# Side-chain preferences of a nanobody designed against a DUF2218 protein

The starting design was a nanobody modelled against a DUF2218 domain-containing protein from Gammaproteobacteria, with its CDR3 loop lying along a target strand.

Target sequence: MSDGEEDGMVVVRDMGLSHREFFRSLQTLAREWQCQIRNDGVLIDYDGGEIDIVLGKEGRRRIAAMSLPRTEVRFCFSRLTLLQSKKFFYRFDLAYRRGGG

Starting design: EVQLVESGGGVVQPGGSLRLSCAASGFTFSSVAMYWYRQAAGIERELIASIDTDGSTHYVDSVKGRFTISRDNSENTMYLQMNSLRAEDTGLYYCTARKALSGIGNVFRFRNYWGQGTLVTVSS

Folding the sequences together gives this model.
Amino acid sequence: MSDGEEDGMVVVRDMGLSHREFFRSLQTLAREWQCQIRNDGVLIDYDGGEIDIVLGKEGRRRIAAMSLPRTEVRFCFSRLTLLQSKKFFYRFDLAYRRGGG
Amino acid sequence: EVQLVESGGGVVQPGGSLRLSCAASGFTFSSVAMYWYRQAAGIERELIASIDTDGSTHYVDSVKGRFTISRDNSENTMYLQMNSLRAEDTGLYYCTARKALSGIGNVFRFRNYWGQGTLVTVSS
Repeated sequence: MSDGEEDGMVVVRDMGLSHREFFRSLQTLAREWQCQIRNDGVLIDYDGGEIDIVLGKEGRRRIAAMSLPRTEVRFCFSRLTLLQSKKFFYRFDLAYRRGGG
Repeated sequence: EVQLVESGGGVVQPGGSLRLSCAASGFTFSSVAMYWYRQAAGIERELIASIDTDGSTHYVDSVKGRFTISRDNSENTMYLQMNSLRAEDTGLYYCTARKALSGIGNVFRFRNYWGQGTLVTVSS
């Protein structure tokens, strides 16, 4: 039974990808982690805690004559230590390193 | 003090419907995203639906098309309409408010508030 409230940490990243690209890259990690996928993100059962990844509305960024997708991504960590969050990001960044940002 | 009080749970046959309510107090309801979680016996609680401050709704695949989350900011109340209920929907249903706290740069603290839950039993 939860104690009625808990504190957590949100890391916000402005990532240069669409929602579709986010979920495509997620497939690599979903083989390793218990994931509950939503249309706006994913909830991950990680090391006895939770990581809730919430995608903001998909936007665009102009660089020269190009219009590129951008998404604000919020990583909400509950019941995880700072070290566990760093370990998570190490693995996350490997999966997204192909310039999918 | 923040309080979240769920109601509307009960016993229902498969295929039936229930409407859950979550009455909130102690914070500015309209400024906070709200969530429904459920927990079946012997497993970890799972997020099933959320509703943002702008009214945007989100669902996990297992409930999409059957459940509808909504909010009434004038009544400080969130709802979950559950249709076409199945045995696997049985569990304790919690409402949750996730309130952002102060932060530095791109890192923020947040606090989750949880109600005590309302029991939904789907049995033939």

Residues were numbered sequentially along each chain, without an antibody scheme. Binder residues 106, 108, 110, 112 and 114 formed backbone hydrogen bonds with target Val12, Val10, Gly8, Glu6 and Gly4, respectively. CDR2 and the adjacent framework met the target around Gln36 to Asp40. All structures and binding effects were computed, not measured, and may be mistaken.

## The CDR3 strand and its surroundings

The first variant combined p.Tyr35Leu and p.Phe110Ile. Tyr35 in CDR1 had grazed target Asp52, while Phe110 had nestled against target Gly8, Met9, Val10, Cys76 and Phe77. The pair underperformed the starting design in silico and yielded no reliable pose. Smaller side chains may have filled these sites less well.

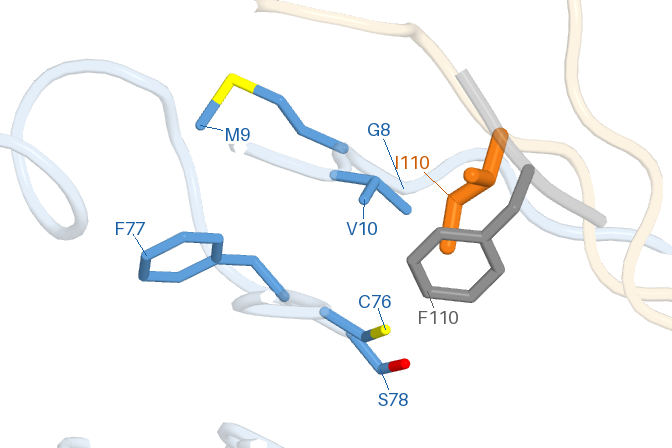
The p.Phe110Ile swap near target Val10, Cys76 and Phe77, with the old side chain gray, the new one orange and target residues blue. In every panel, a dashed line is a polar contact in that particular model; the discussion ignores those that don't recur across predictions.

Next came p.Phe108Val with p.Arg111His. Phe108 had rested on target Val12, and Arg111 had contacted target Glu5 and formed a salt bridge with Asp7. This variant was far inferior by the score and could not be placed confidently. Reduced packing and lost charge pairing were both plausible causes.

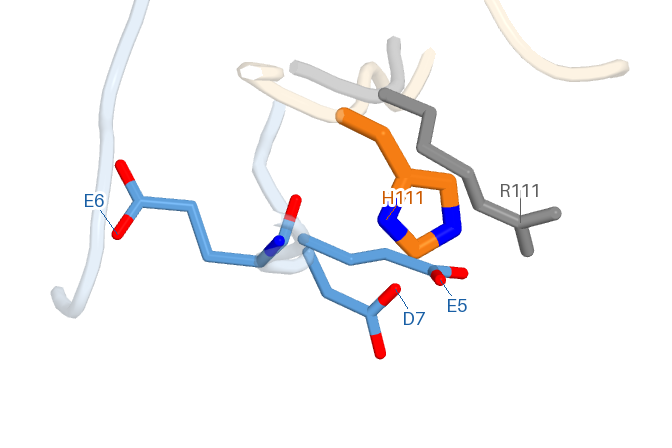
The p.Arg111His swap beside target Glu5, Glu6 and Asp7.

The p.Phe108Val swap, beside target Val12, was also paired with p.Asp54Tyr in CDR2, where Asp54 had formed a salt bridge with target Lys57. The combination was predicted to impair binding. No dependable pose emerged, but neutral tyrosine could not have preserved the ion pair.

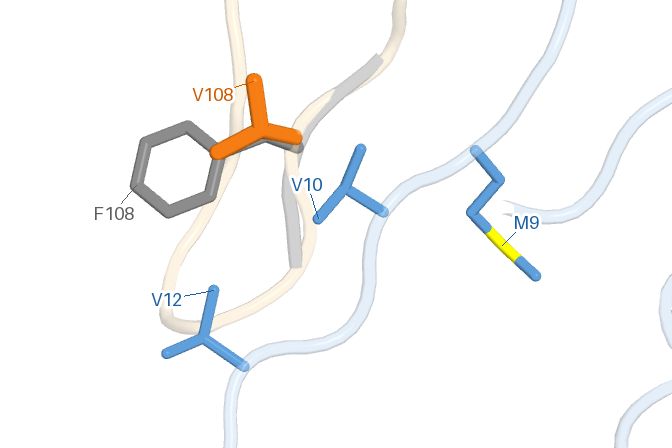
The p.Phe108Val swap near target Met9, Val10 and Val12.

The single swap p.His58Tyr replaced a CDR2 histidine that lay against target Asn39 and hydrogen-bonded to Asp40. It underperformed in silico, leaving the binding mode uncertain. The longer tyrosine may have been unable to reproduce that hydrogen bond.

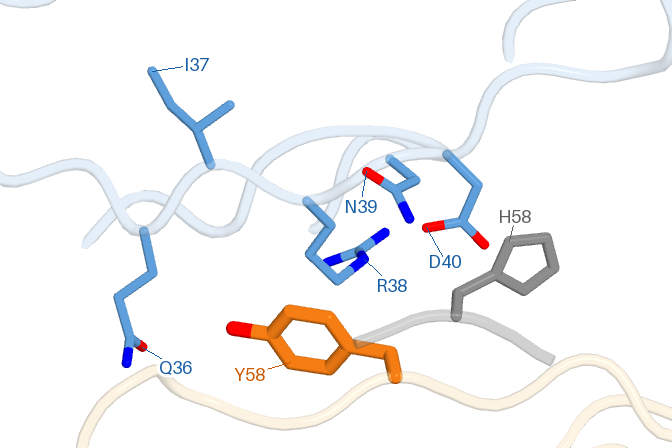
The p.His58Tyr swap alongside target Gln36 to Asp40.

In CDR3, p.Arg111Gly and p.Tyr113Ile changed residues that both touched target Glu5, with Arg111 also pairing with target Asp7. Predicted binding was greatly impaired, and no pose was credible. Glycine removed a positive charge facing an acidic stretch and may have loosened the strand, although the lost tyrosine could also have mattered.

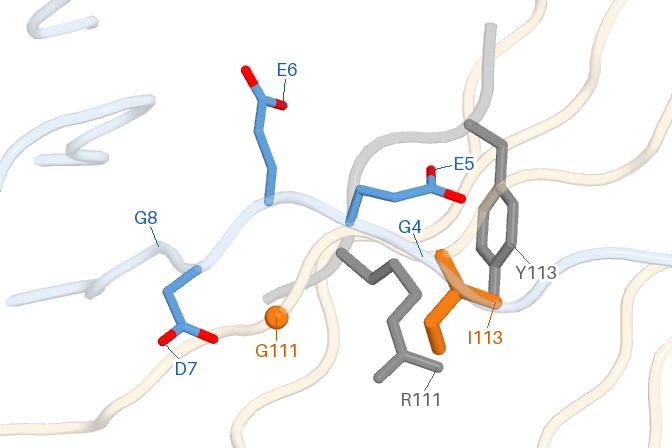
The p.Arg111Gly and p.Tyr113Ile swaps along target Gly4 to Gly8.

Another variant joined p.Asn106Ile to p.Phe110Asn. Asn106 had hydrogen-bonded to the backbone of target Val12, and Phe110 had covered the patch around target Val10 and Phe77. The result was far inferior by the score, with no reliable placement. Polar asparagine probably suited that largely nonpolar patch poorly.

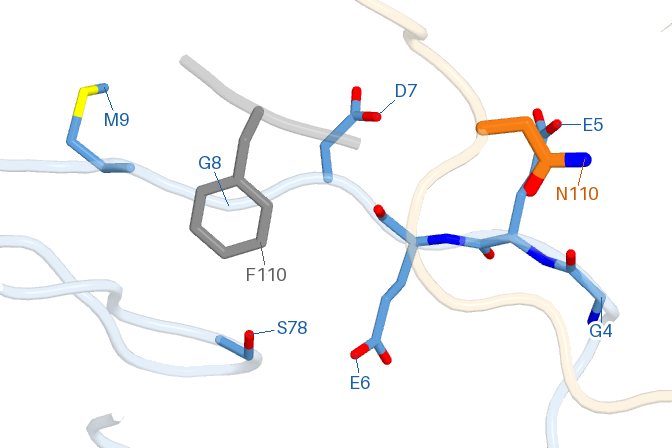
The p.Phe110Asn swap, overlaid on the earlier design's pose, near target Gly4 to Met9 and Ser78.

The same positions, facing target Val12 and the Phe77 patch, then received p.Asn106Phe and p.Phe110Leu. This variant underperformed greatly in silico and also lacked a trustworthy pose. Keeping position 110 hydrophobic was thus insufficient, at least with a bulky residue at 106.

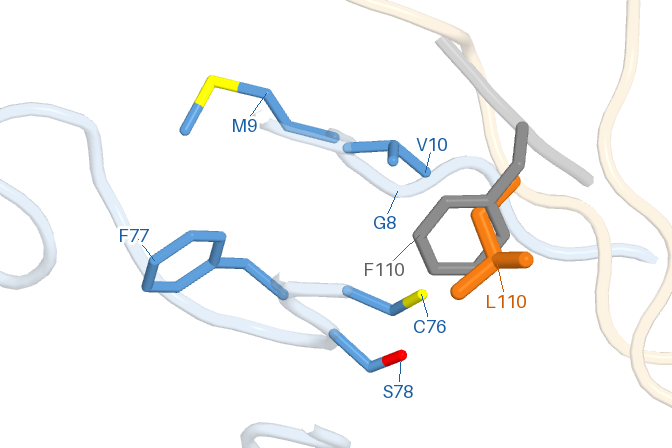
The p.Phe110Leu swap near target Gly8 to Val10 and Cys76 to Ser78.

The swaps p.Ser50Phe and p.Asn106Ile replaced a CDR2 serine that brushed target Asp40 and the asparagine bonded to target Val12. They were predicted to impair binding severely, and the complex was not confidently modelled. Both put hydrophobic bulk beside polar groups, a possible source of the penalty.

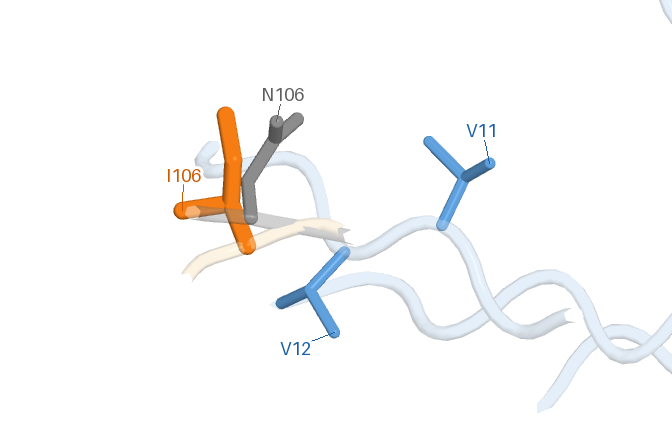
The p.Asn106Ile swap beside target Val11 and Val12.

On its own, p.Phe108Leu replaced the ring lying on target Val12. It was inferior by the score, so the starting design remained the current lead. Although no firm pose was available, this result and both valine variants suggested that smaller aliphatic groups covered the site less well than phenylalanine.

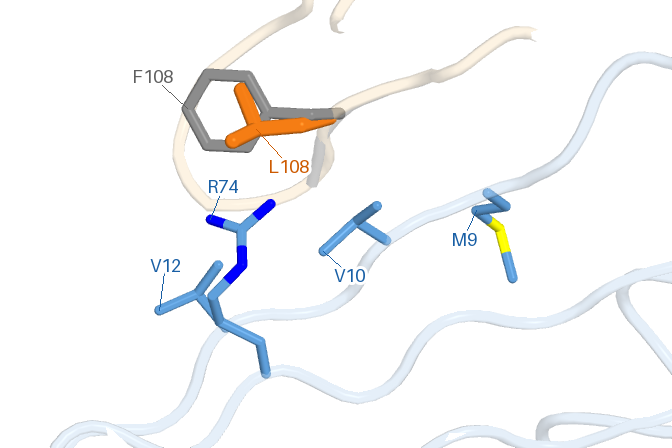
The p.Phe108Leu swap near target Val10, Val12 and Arg74.

## CDR2 and CDR3 around target Asp40 and Glu6

The swap p.Ser50Arg lengthened the side chain that only just reached target Asp40. It outperformed the starting design in silico and became the current lead. Arg50 formed a salt bridge with Asp40, the likely source of the gain. Binder His58 and Asn112 also gained hydrogen bonds to target Asn39 and Ser78, respectively.

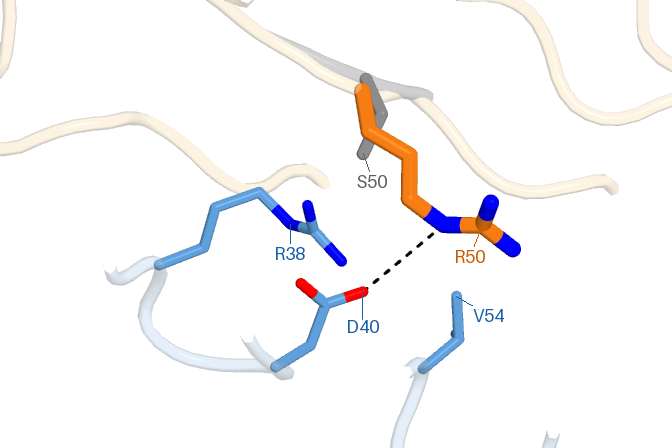
The p.Ser50Arg swap among target Arg38, Asp40 and Val54.

On that background, p.Arg50Lys and p.Tyr113Trp altered the partners of target Asp40 and Glu5. Predicted binding was essentially unchanged, and neither swap was kept. Lys50 retained the salt bridge, though close to the positive target Arg38, and Trp113 still leaned on Glu5. Preserving these interactions probably explained the tie, despite some contact shifts elsewhere.

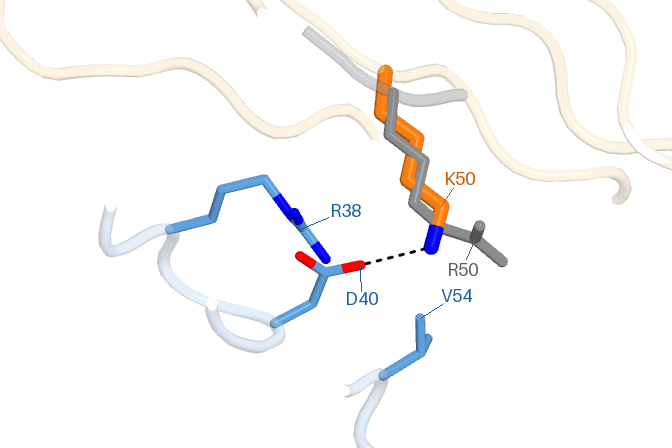
The p.Arg50Lys swap near target Arg38, Asp40 and Val54.

The next variant carried p.Asp54Gly and p.Asn112Tyr. In the current lead, Asp54 only skimmed target Lys57, while Asn112 hydrogen-bonded to target Glu6 and Ser78. The pair proved far inferior by the score and gave no convincing pose. A rigid ring may have fitted poorly at 112, or glycine may have loosened CDR2.

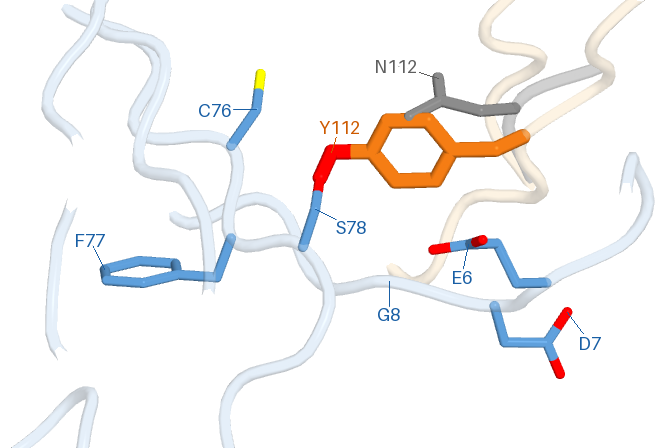
The p.Asn112Tyr swap near target Glu6 to Gly8 and Cys76 to Ser78.

The swaps p.Asp52Ser in CDR2 and p.Ala100Ile in CDR3 changed binder residues with no persistent target contact. Together they were predicted to improve binding, and both entered the current lead. Ser52 still made no steady contact, and Ile100 merely grazed target Val10. Binder Tyr59 gained a backbone hydrogen bond to target Asn39, while Asn112 lost its bond to target Ser78. These contacts did not clearly explain the gain.

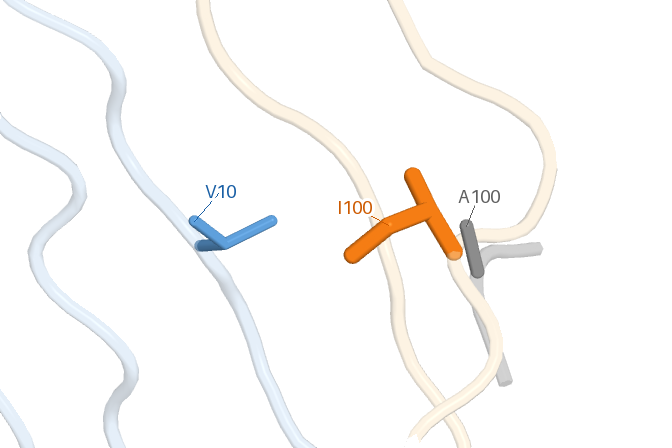
The p.Ala100Ile swap beside target Val10.

Then p.Asn106Ser and p.Asn112Arg replaced the asparagines paired with the backbones of target Val12 and Glu6. This variant greatly outperformed the current lead in silico and succeeded it. Both backbone bonds persisted, and Ser106 settled against Val12. Arg112 formed salt bridges with target Glu6 and Glu50 and a hydrogen bond with Ser78, despite the nearby target Arg79.

Elsewhere, binder Tyr35 gained packing against target Asp52, and binder Tyr37 engaged target Leu43 and Glu50. Binder Arg45 lost both its bridge to Glu6 and its proximity to Arg79. Charge pairing by Arg112 offered a plausible explanation, but its effect was not separated from that of Ser106.

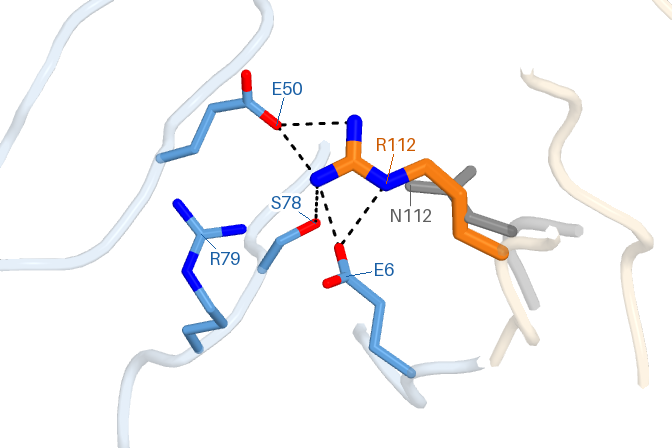
The p.Asn112Arg swap among target Glu6, Glu50, Ser78 and Arg79.

A further variant combined the reversion p.Arg50Ser with p.Ile100Leu. Arg50 had bridged to target Asp40 and lain across Arg38 and Val54, whereas Ile100 had lightly touched target Val10. Predicted binding was sharply impaired. Leu100 kept that light touch, but Ser50 only brushed Arg38, and binder Tyr35 lost its hold on target Asp52. The missing salt bridge probably contributed, consistent with the earlier single swap at position 50.

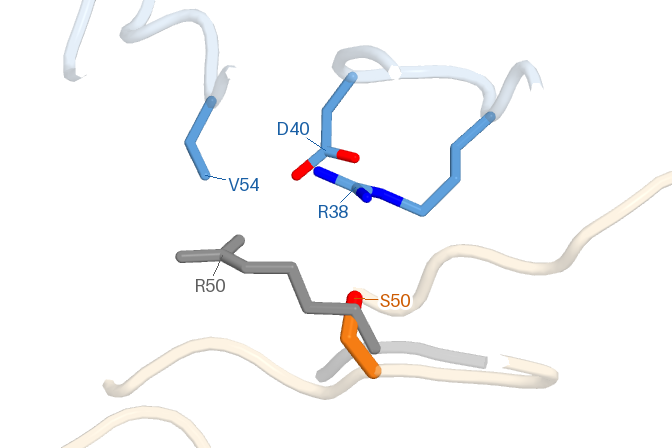
The p.Arg50Ser swap near target Arg38, Asp40 and Val54.

## Contacts around target Asp52, Lys57 and Glu5

The swaps p.His58Asn and p.Arg98Ile were tested together. His58 had contacted target Arg38 and Asp40, while Arg98 in CDR3 had touched target Cys76 and formed a salt bridge with target Asp52. The variant underperformed greatly in silico. Asn58 kept the hydrogen bond to Asp40 but lost the Arg38 contact, and Ile98 made no stable contact. Losing the ion pair was a likely factor, though it was not isolated.

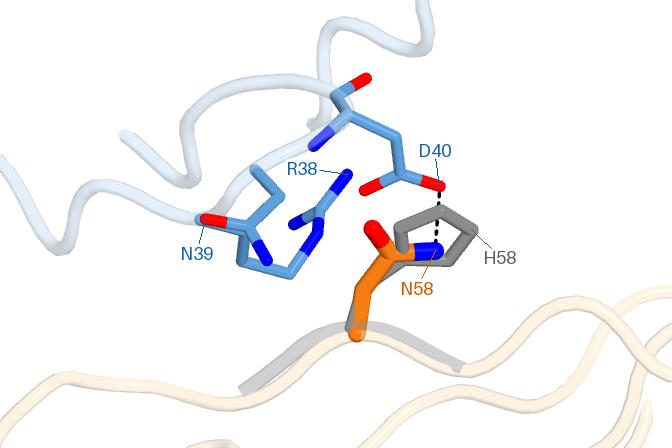
The p.His58Asn swap beside target Arg38, Asn39 and Asp40.

The pair p.Asp54Glu and p.Tyr113Glu changed the salt-bridge partner of target Lys57 and the ring against target Glu5. It was inferior by the score. Glu54 lost the bridge despite keeping its charge, and Glu113 placed a negative charge against Glu5. Either altered reach or repulsion could have accounted for the decline.

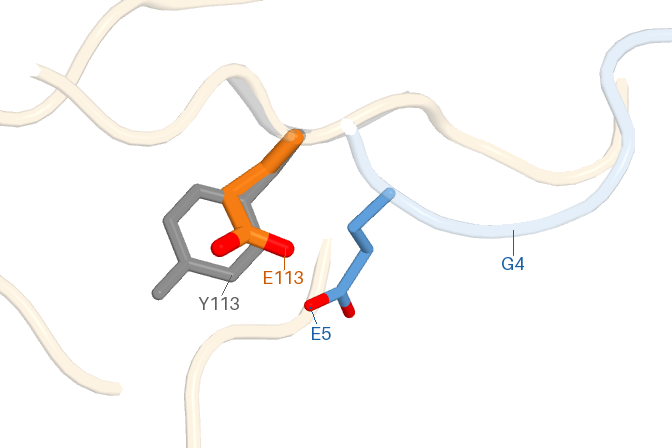
The p.Tyr113Glu swap near target Gly4 and Glu5.

## The assembled interface

The best design carried p.Ser50Arg, p.Asp52Ser, p.Ala100Ile, p.Asn106Ser and p.Asn112Arg. It was far superior to the start by the score, and its interface was modelled with confidence.

Final design: EVQLVESGGGVVQPGGSLRLSCAASGFTFSSVAMYWYRQAAGIERELIARISTDGSTHYVDSVKGRFTISRDNSENTMYLQMNSLRAEDTGLYYCTARKILSGIGSVFRFRRYWGQGTLVTVSS

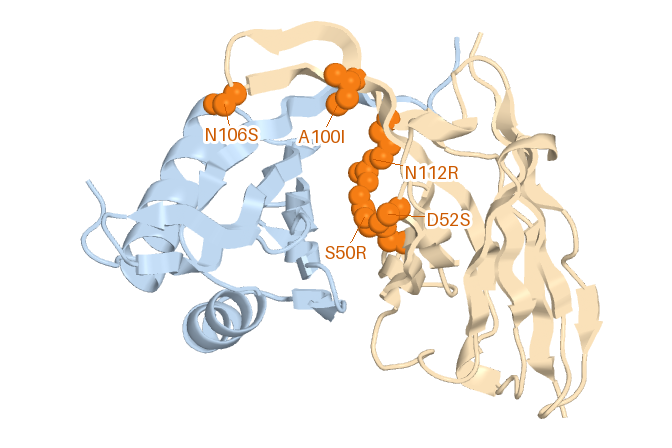
The whole final complex, with the target pale blue, the binder pale orange and side chains differing from the start as orange spheres.

The predictions favored a CDR3 strand paired with the target backbone from Gly4 to Val12, with phenylalanine at binder position 108 and probably 110 covering nonpolar surface. They also favored long, positive side chains facing target acids: Arg50 (or possibly lysine) against Asp40, Arg98 against Asp52, Arg111 against Asp7, and Arg112 against Glu6 and Glu50. The preferred binder also had histidine at 58, aspartate at 54, a small polar residue at 106 and an aromatic ring at 113.

Only positions 50, 58 and 108 were varied alone, so the other preferences were less certain. Within that limit, the predictions argued against shrinking the phenylalanines, removing the positive charges, placing hydrophobic bulk at binder positions 50, 106 or 112, putting tyrosine at 58, or adding negative charge beside the target's acidic strand.